# An antibody Fv against a MerR-family regulator

The starting design was an antibody Fv modelled against a MerR-family transcriptional regulator from Lactobacillaceae, with CDR-H3 and CDR-L2 lying along an acidic helix. All structures and binding outcomes described here were computed, and none was measured.

Target sequence: MKRIKAIAAELNISADTIRYYEKIGALPAIPRDKNGIRYFDQQTIQWIIFVKNLKDAGVALSAIAEYVELAEDGDNTIPDRKNILINQRAKTVAKIKSLQKTLDVIDKKIENYDLISRDLR

Starting design: VH: EVQLVESGGGLVQPKGSLKLSCAASGFTFSDKDMNWVRQAPGKGLEWVARIRNKRDNYATYYADSVKDRFTISRDDSQSMLYLQMNNLKTEDTAMYYCVRAGRSGKGGILGGLLAYWGQGTLVTVSA VL: DIQMTQSTSSLSASLGDRVTISCRASQDISNRLNWYQQKPDGTVKVLIYYADNLRSGVPSRFSGSGSGTDYSLTISNLEQEDIATYFCQQDKNLPFTFGGGTKLEIK

Predicted starting complex, target first:
Amino acid sequence: MKRIKAIAAELNISADTIRYYEKIGALPAIPRDKNGIRYFDQQTIQWIIFVKNLKDAGVALSAIAEYVELAEDGDNTIPDRKNILINQRAKTVAKIKSLQKTLDVIDKKIENYDLISRDLR
Amino acid sequence: EVQLVESGGGLVQPKGSLKLSCAASGFTFSDKDMNWVRQAPGKGLEWVARIRNKRDNYATYYADSVKDRFTISRDDSQSMLYLQMNNLKTEDTAMYYCVRAGRSGKGGILGGLLAYWGQGTLVTVSA
Amino acid sequence: DIQMTQSTSSLSASLGDRVTISCRASQDISNRLNWYQQKPDGTVKVLIYYADNLRSGVPSRFSGSGSGTDYSLTISNLEQEDIATYFCQQDKNLPFTFGGGTKLEIK
């Protein structure tokens, strides 16, 4: 059974980040042995991967925490969990639009400098 | 579905005692922090007491206004939350709500959220 | 103890209006701010948690904003069912404390 440092290395995430995600509720409670030491079964590893992917995609930790809470409350919450992801999708689309606008501004600046350089010969 | 049903409210004289109950269903009761919140007639909300879940050793916390007079407790085998109220005063007159916290844990984002509320039970302290 | 202040105790608005309710903390609460709706029948539910996160199942016309000591709840396109009293609450420190509430009425 692997320990937190080995899992952290394998998943390219710090052990402190895994502990923090558990503390704030962004992960389900990680199983512990009789000595109180975390152990990582396959289900726990899949949860860490899921959370890491959502966080890397810009999902707020608070939204992930609500998702985990609903998952612990049973299958009746599946529609609510979907709504969290739909709301996050909308926020992500808004970010993409904002970044595209910023890129357009940068592209215009680059083009203007090309025109200025050509005029100076 | 999360459900919280309070009972045990009523009319009591000053310096009297009353015990409130809250029956919980639709979730794993032992995993959740529980609270009592009250609202005096025509007034705002006031947090009264909190009891932590089993993993946090059932630690208890009280508002100063009720400390040493009220005792929060729980019975996880029956999914019940209790509030023992002693030495009652007229200012304790309020609707008392049973409230389940959000996902608990030290420093948790949802742990201080008062996530699910019962319908309340009325306590009237009057001579 | 952290004091929470809602400077407007009562607010009247028309259907379809945009309404903003303010909440101020006596010290920095680092976005540990929640919003609750209490209907006239006494029913209480969460609208917003952690300053600006919409609780699942709450209509998207509700939104939260703010940081530090100053927070607000916005209701766009006001509807009849929004008749309620709105409370802010900090969960940074015990004791948890609420604002005095803002009662919203529709003209």

Binder residues carry H: or L: for the heavy or light chain, and target residues have no prefix. Numbering is sequential along each chain and follows no antibody scheme.

H:Lys32, H:Arg100, H:Arg103 and L:Arg55 formed salt bridges to the helix's row of Glu66, Glu69, Glu72 and Asp73. H:Ile109 and H:Leu110 supplied nonpolar packing, while L:Tyr49, L:Asn53 and L:Ser56 made hydrogen bonds around Ser62 and Glu66. Each variant carried two replacements and was compared with the template, the best design up to that point.

## CDR-H3 and the neighbouring light chain

The first variant combined H:Arg103Asn with H:Gly105Asp. The arginine had bridged to Glu72 and hydrogen-bonded to the backbone of Gly25 and Leu27, while the glycine grazed Lys23. The variant showed greatly reduced predicted binding. It could not be placed reliably on the target, plausibly because asparagine lacks arginine's reach and charge, although the aspartate may have contributed.

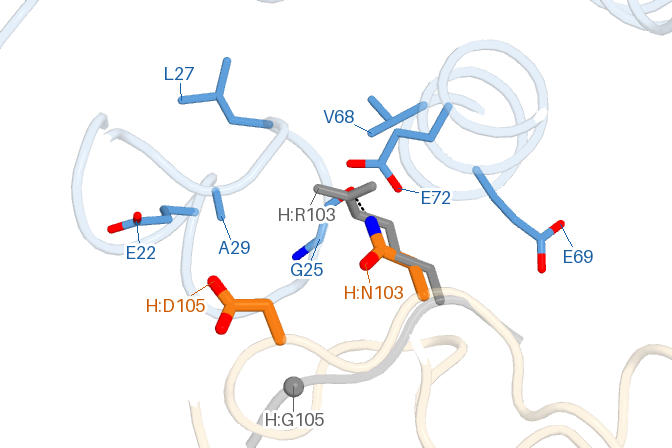
H:Arg103Asn and H:Gly105Asp near Gly25, Leu27 and Glu72, with old side chains gray, new ones orange and target residues blue. In every panel, a dashed line is a polar contact in that particular model; the text follows the consensus of the predictions, so the two can differ.

H:Lys106Trp and L:Arg55Gln replaced a lysine that brushed Lys23 and an arginine paired with Glu66 and Glu69. This complex was predicted to bind far less tightly than the template. No dependable binding mode emerged, and either the loss of the salt bridges or the bulk of tryptophan could have been responsible.

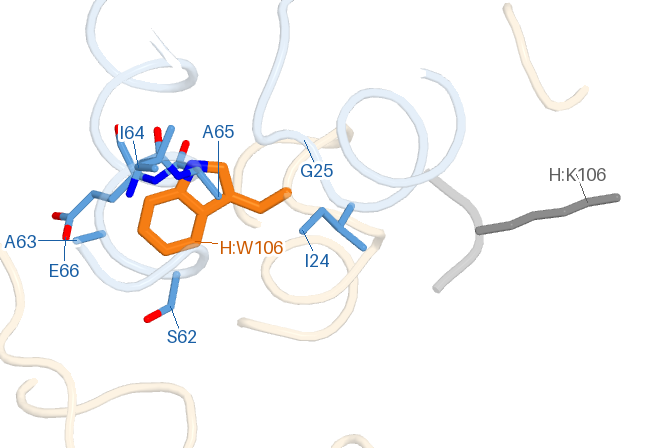
H:Lys106Trp laid onto the template's pose, near Ile24, Ser62 and Glu66.

H:Leu110Gln was paired with the framework replacement L:Tyr49Asn. The leucine had rested on Ala65, Glu66 and Glu69, and the tyrosine had hydrogen-bonded to Glu66 and the Ser62 backbone. Against the template, predicted binding was better, and both replacements were carried forward. H:Gln110 lay against Ile24, while L:Asn49 scarcely reached Ser62. H:Gly105 gained a backbone-to-backbone hydrogen bond with Ile24, H:Arg103 met Ala65 and H:Arg55 met Ala29, although H:Lys32 lost Asp73. The pair apparently let CDR-H3 settle differently around Ile24.

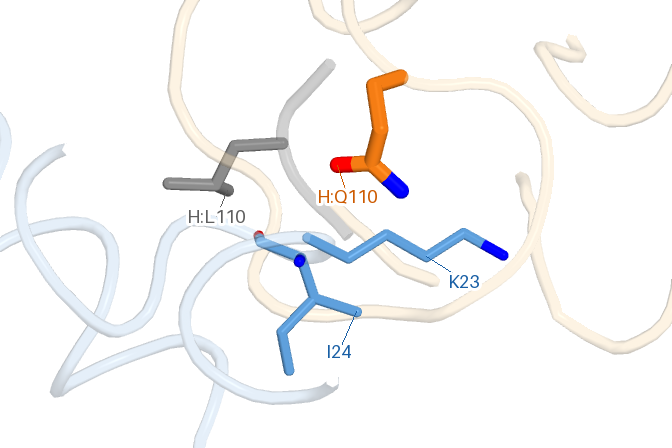
H:Leu110Gln beside Lys23 and Ile24, with the old binder laid onto the new pose.

H:Lys106Ile and L:Tyr50Thr altered a lysine that now leaned on Ser62 and a tyrosine without steady target contact. Modelling placed this variant far above the template, and it became the new template. H:Ile106 only brushed Ile24, as L:Thr50 did Ser62, but hydrogen bonds appeared from L:Asn53 to Glu66 and from L:Ser56 to Asp80. The benefit was probably indirect, with shorter side chains allowing CDR-L2 to fit more closely.

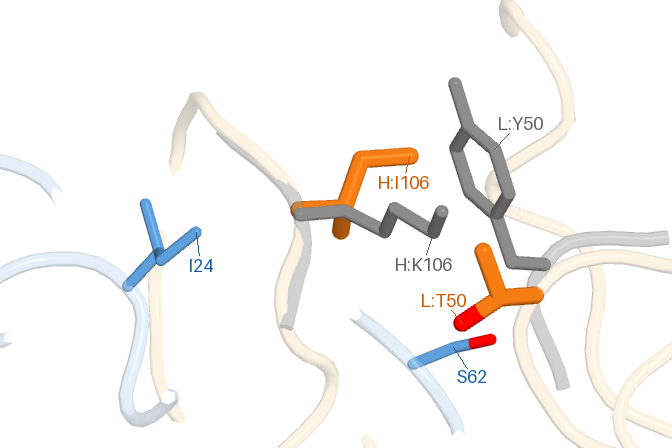
H:Lys106Ile and L:Tyr50Thr with Ile24 and Ser62.

H:Ile106Lys and H:Gln110Leu restored two starting residues, where isoleucine had grazed Ile24 and glutamine had packed against Lys23 and Ile24. As a result, predicted affinity decreased. Both restored residues made only glancing contact, and H:Arg103 no longer packed against Gly25, suggesting a looser fit on this patch.

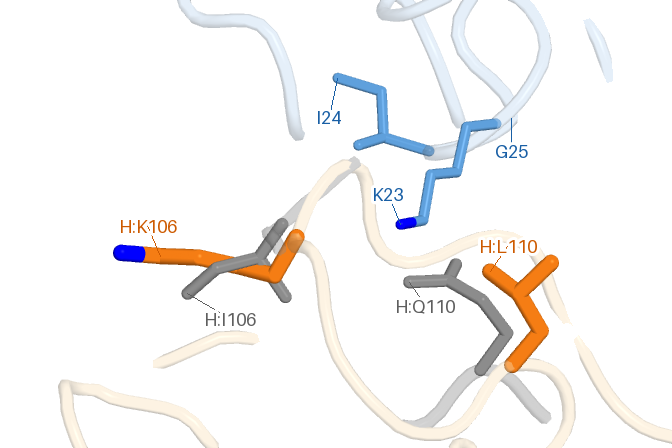
H:Gln110Leu and H:Ile106Lys with Lys23, Ile24 and Gly25.

H:Gln110Leu was also combined with L:Asn49Tyr, replacing the same glutamine and an asparagine at the edge of Ser62. The variant showed much weaker predicted binding than the template. Leucine returned to Ala65 and Glu66, and tyrosine regained its hydrogen bond to Glu66, but the bond between H:Gly105 and Ile24 disappeared, as did one between H:Tyr116 and Glu69. The seating of the whole loop seemed to matter more than the contacts of these two side chains.

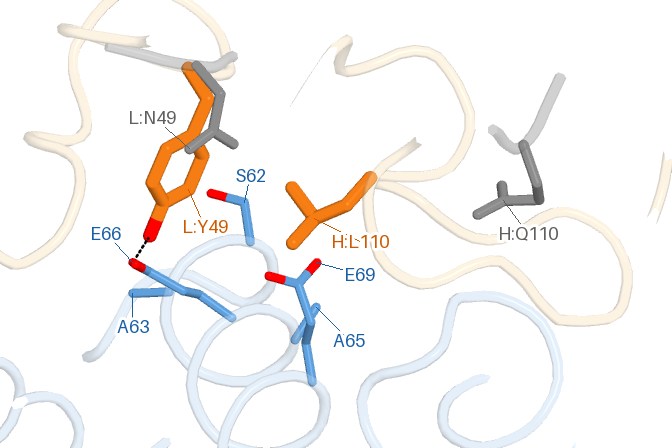
H:Gln110Leu and L:Asn49Tyr near Ser62, Ala65 and Glu66, with the old binder laid onto the new pose.

## The CDR-H3 glycines and surrounding arginines

H:Arg100Lys and H:Gly105Gln changed an arginine bridging Glu69 and Asp73 and the glycine bonded to Ile24. The complex was expected to bind far less tightly than the template, and its geometry was uncertain. Lysine kept the charge but may not have spanned two carboxylates as a guanidinium group can. Alternatively, a side chain at H:105 may have disturbed the backbone contact.

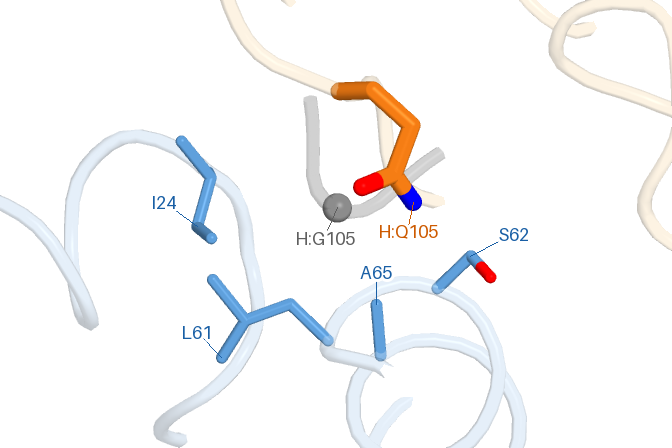
H:Gly105Gln with Ile24, Leu61, Ser62 and Ala65.

H:Gly102Ala and L:Arg55Tyr replaced a glycine that skimmed Glu69 and the arginine bridging Glu66 and Glu69. Relative to the template, the prediction was far worse. No reliable placement was found. Tyrosine could not supply the salt bridges, and the added methyl group may also have strained the loop.

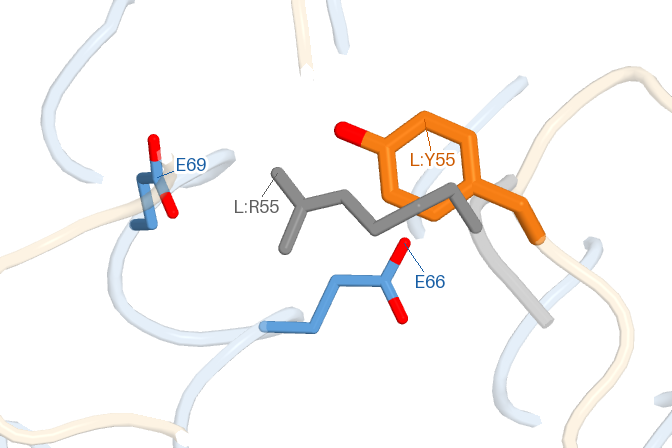
L:Arg55Tyr with Glu66 and Glu69.

H:Gly107Asp and L:Arg32Asn involved a glycine in faint contact with Tyr20 and Ile24 and a CDR-L1 arginine with no steady target partner. The calculation put this variant above the template, and both replacements were kept. H:Asp107 packed against Tyr20 and formed a salt bridge with Lys23, whereas L:Asn32 remained unengaged. Charge pairing with this basic spot, away from the acidic row, was the likeliest explanation, though the aspartate was never tested alone.

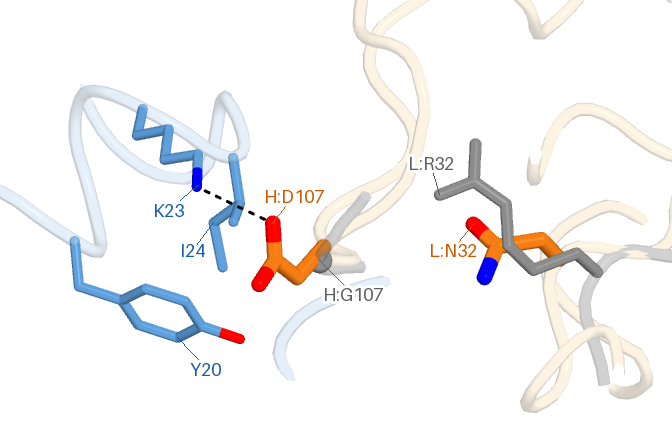
H:Gly107Asp and L:Arg32Asn with Tyr20, Lys23 and Ile24.

## Along the acidic helix

H:Ser104Gly and L:Ser56Ile removed two serines. The first had lightly touched Ile24, Ser62 and Ala65, and the second had hydrogen-bonded to Asp80 and, through its backbone, to Glu66. With these replacements, computed affinity fell sharply. Isoleucine packed against Asp80, Asn83 and Ile84 but lost the hydrogen bonds to Asp80, and glycine made no steady contact. The H:Gly105 bond and the H:Asp107 salt bridge also vanished, so added packing apparently could not repay the lost polar contacts.

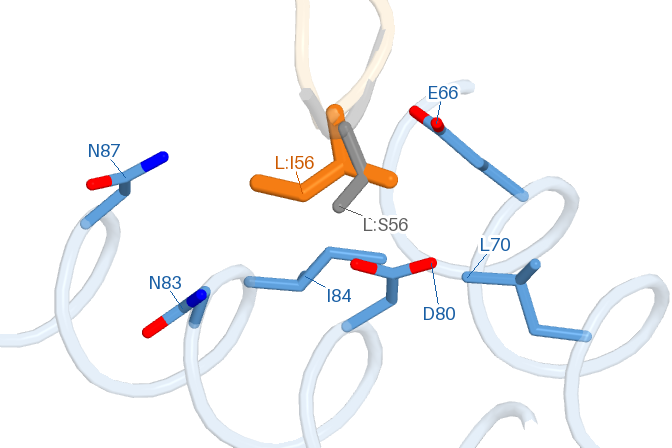
L:Ser56Ile with Glu66, Asp80, Asn83 and Ile84.

H:Arg103His and H:Ala115Tyr replaced the arginine linking Gly25 and Leu27 to Glu72, and an alanine that just reached Glu69. The variant showed greatly reduced binding in the model. Histidine preserved the packing, but lost the bonds to the Gly25 and Leu27 backbone and offered Glu72 only a hydrogen bond. H:Tyr115 lay against Glu69, which H:Tyr116 no longer held. Either the shorter, largely neutral histidine or competition between the tyrosines could account for the decline.

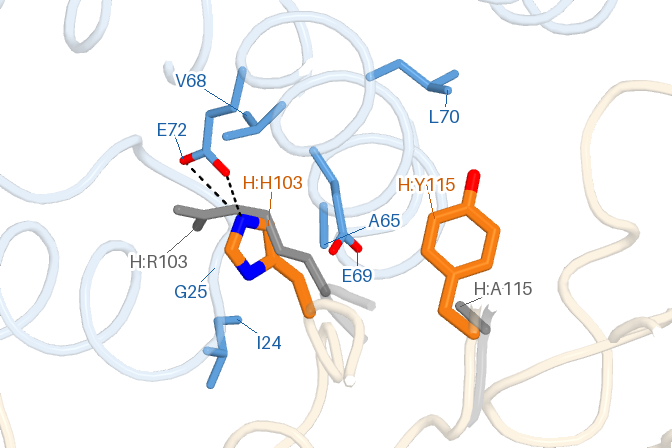
H:Arg103His and H:Ala115Tyr with Gly25, Val68, Glu69 and Glu72.

H:Lys32Glu and H:Arg100Pro changed the lysine paired with Glu72 and the arginine paired with Glu69 and Asp73. The complex was predicted to bind much less tightly than the template and had no trustworthy structure. Glutamate probably faced repulsion, while proline removed a positive charge and may have distorted the base of CDR-H3.

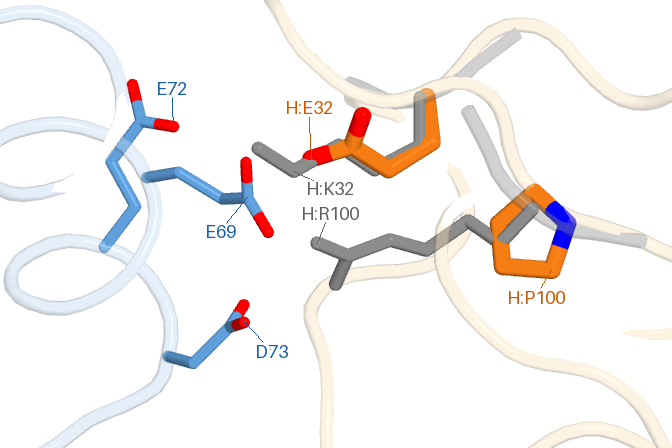
H:Arg100Pro and H:Lys32Glu laid onto the template's pose, near Glu69, Glu72 and Asp73.

H:Tyr116Asp and L:Arg55Asp replaced two partners of Glu69, the hydrogen-bonding tyrosine and the arginine that also bridged to Glu66. Compared with the template, computed binding was far worse. The contacts could not be established, but two new carboxylates beside these glutamates would be expected to repel them.

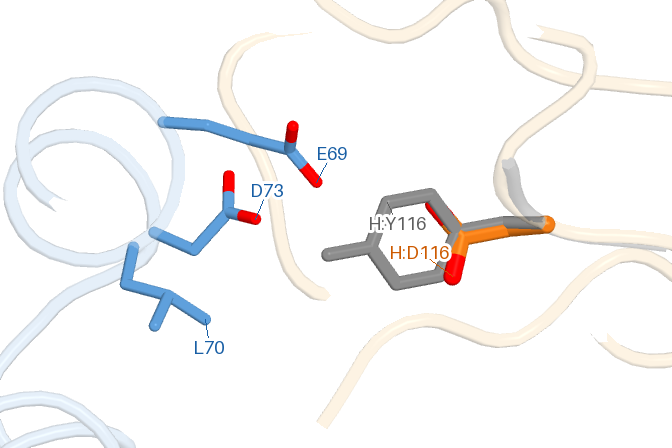
H:Tyr116Asp laid onto the template's pose, near Glu69, Leu70 and Asp73.

H:Arg103Ser and L:Arg55Ile exchanged arginines that together formed salt bridges with Glu66, Glu69 and Glu72. The prediction ranked this variant far below the template. It found no convincing orientation, presumably because neither new side chain could complement the acidic surface.

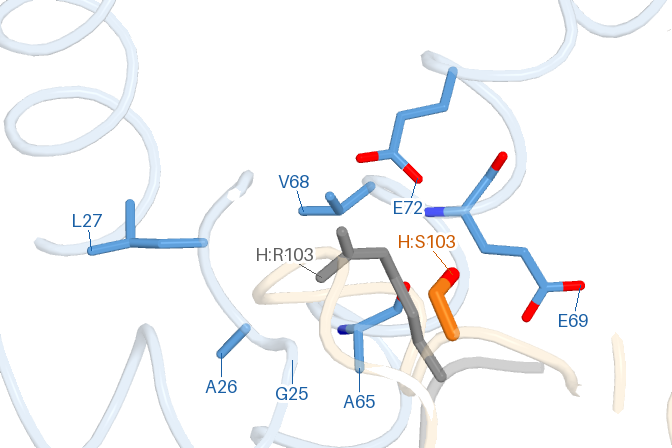
H:Arg103Ser laid onto the template's pose, near Gly25, Leu27 and Glu72.

## The interface as a whole

The best design was the ninth variant, which carried H:Lys106Ile, H:Gly107Asp, H:Leu110Gln, L:Arg32Asn, L:Tyr49Asn and L:Tyr50Thr. Its interface was modelled with confidence, and its predicted binding was far better than that of the starting design.

Final design: VH: EVQLVESGGGLVQPKGSLKLSCAASGFTFSDKDMNWVRQAPGKGLEWVARIRNKRDNYATYYADSVKDRFTISRDDSQSMLYLQMNNLKTEDTAMYYCVRAGRSGIDGIQGGLLAYWGQGTLVTVSA VL: DIQMTQSTSSLSASLGDRVTISCRASQDISNNLNWYQQKPDGTVKVLINTADNLRSGVPSRFSGSGSGTDYSLTISNLEQEDIATYFCQQDKNLPFTFGGGTKLEIK

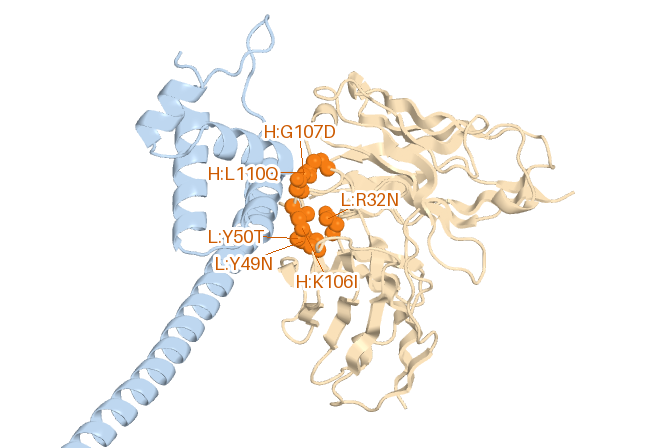
The final complex, with the target pale blue, the binder pale orange and side chains that differ from the start as orange spheres.

Because replacements came in pairs, preferences at single positions remained inferences. Above all, the predictions favored long, positively charged side chains facing Glu66, Glu69, Glu72 and Asp73: arginine at H:100, H:103 and L:55, supported by H:Lys32. Hydrogen bonds from H:Tyr116, L:Asn53 and L:Ser56 completed this side of the interface.

Around Tyr20, Lys23 and Ile24, they favored glycine at H:105 for the backbone bond, aspartate at H:107 and glutamine at H:110. Isoleucine at H:106 and compact polar residues at L:49 and L:50 appeared to help the loops settle. The predictions disfavored neutral or acidic replacements of the bridging residues, the return of H:Leu110 with L:Tyr49, and extra packing gained at the cost of hydrogen bonds and salt bridges.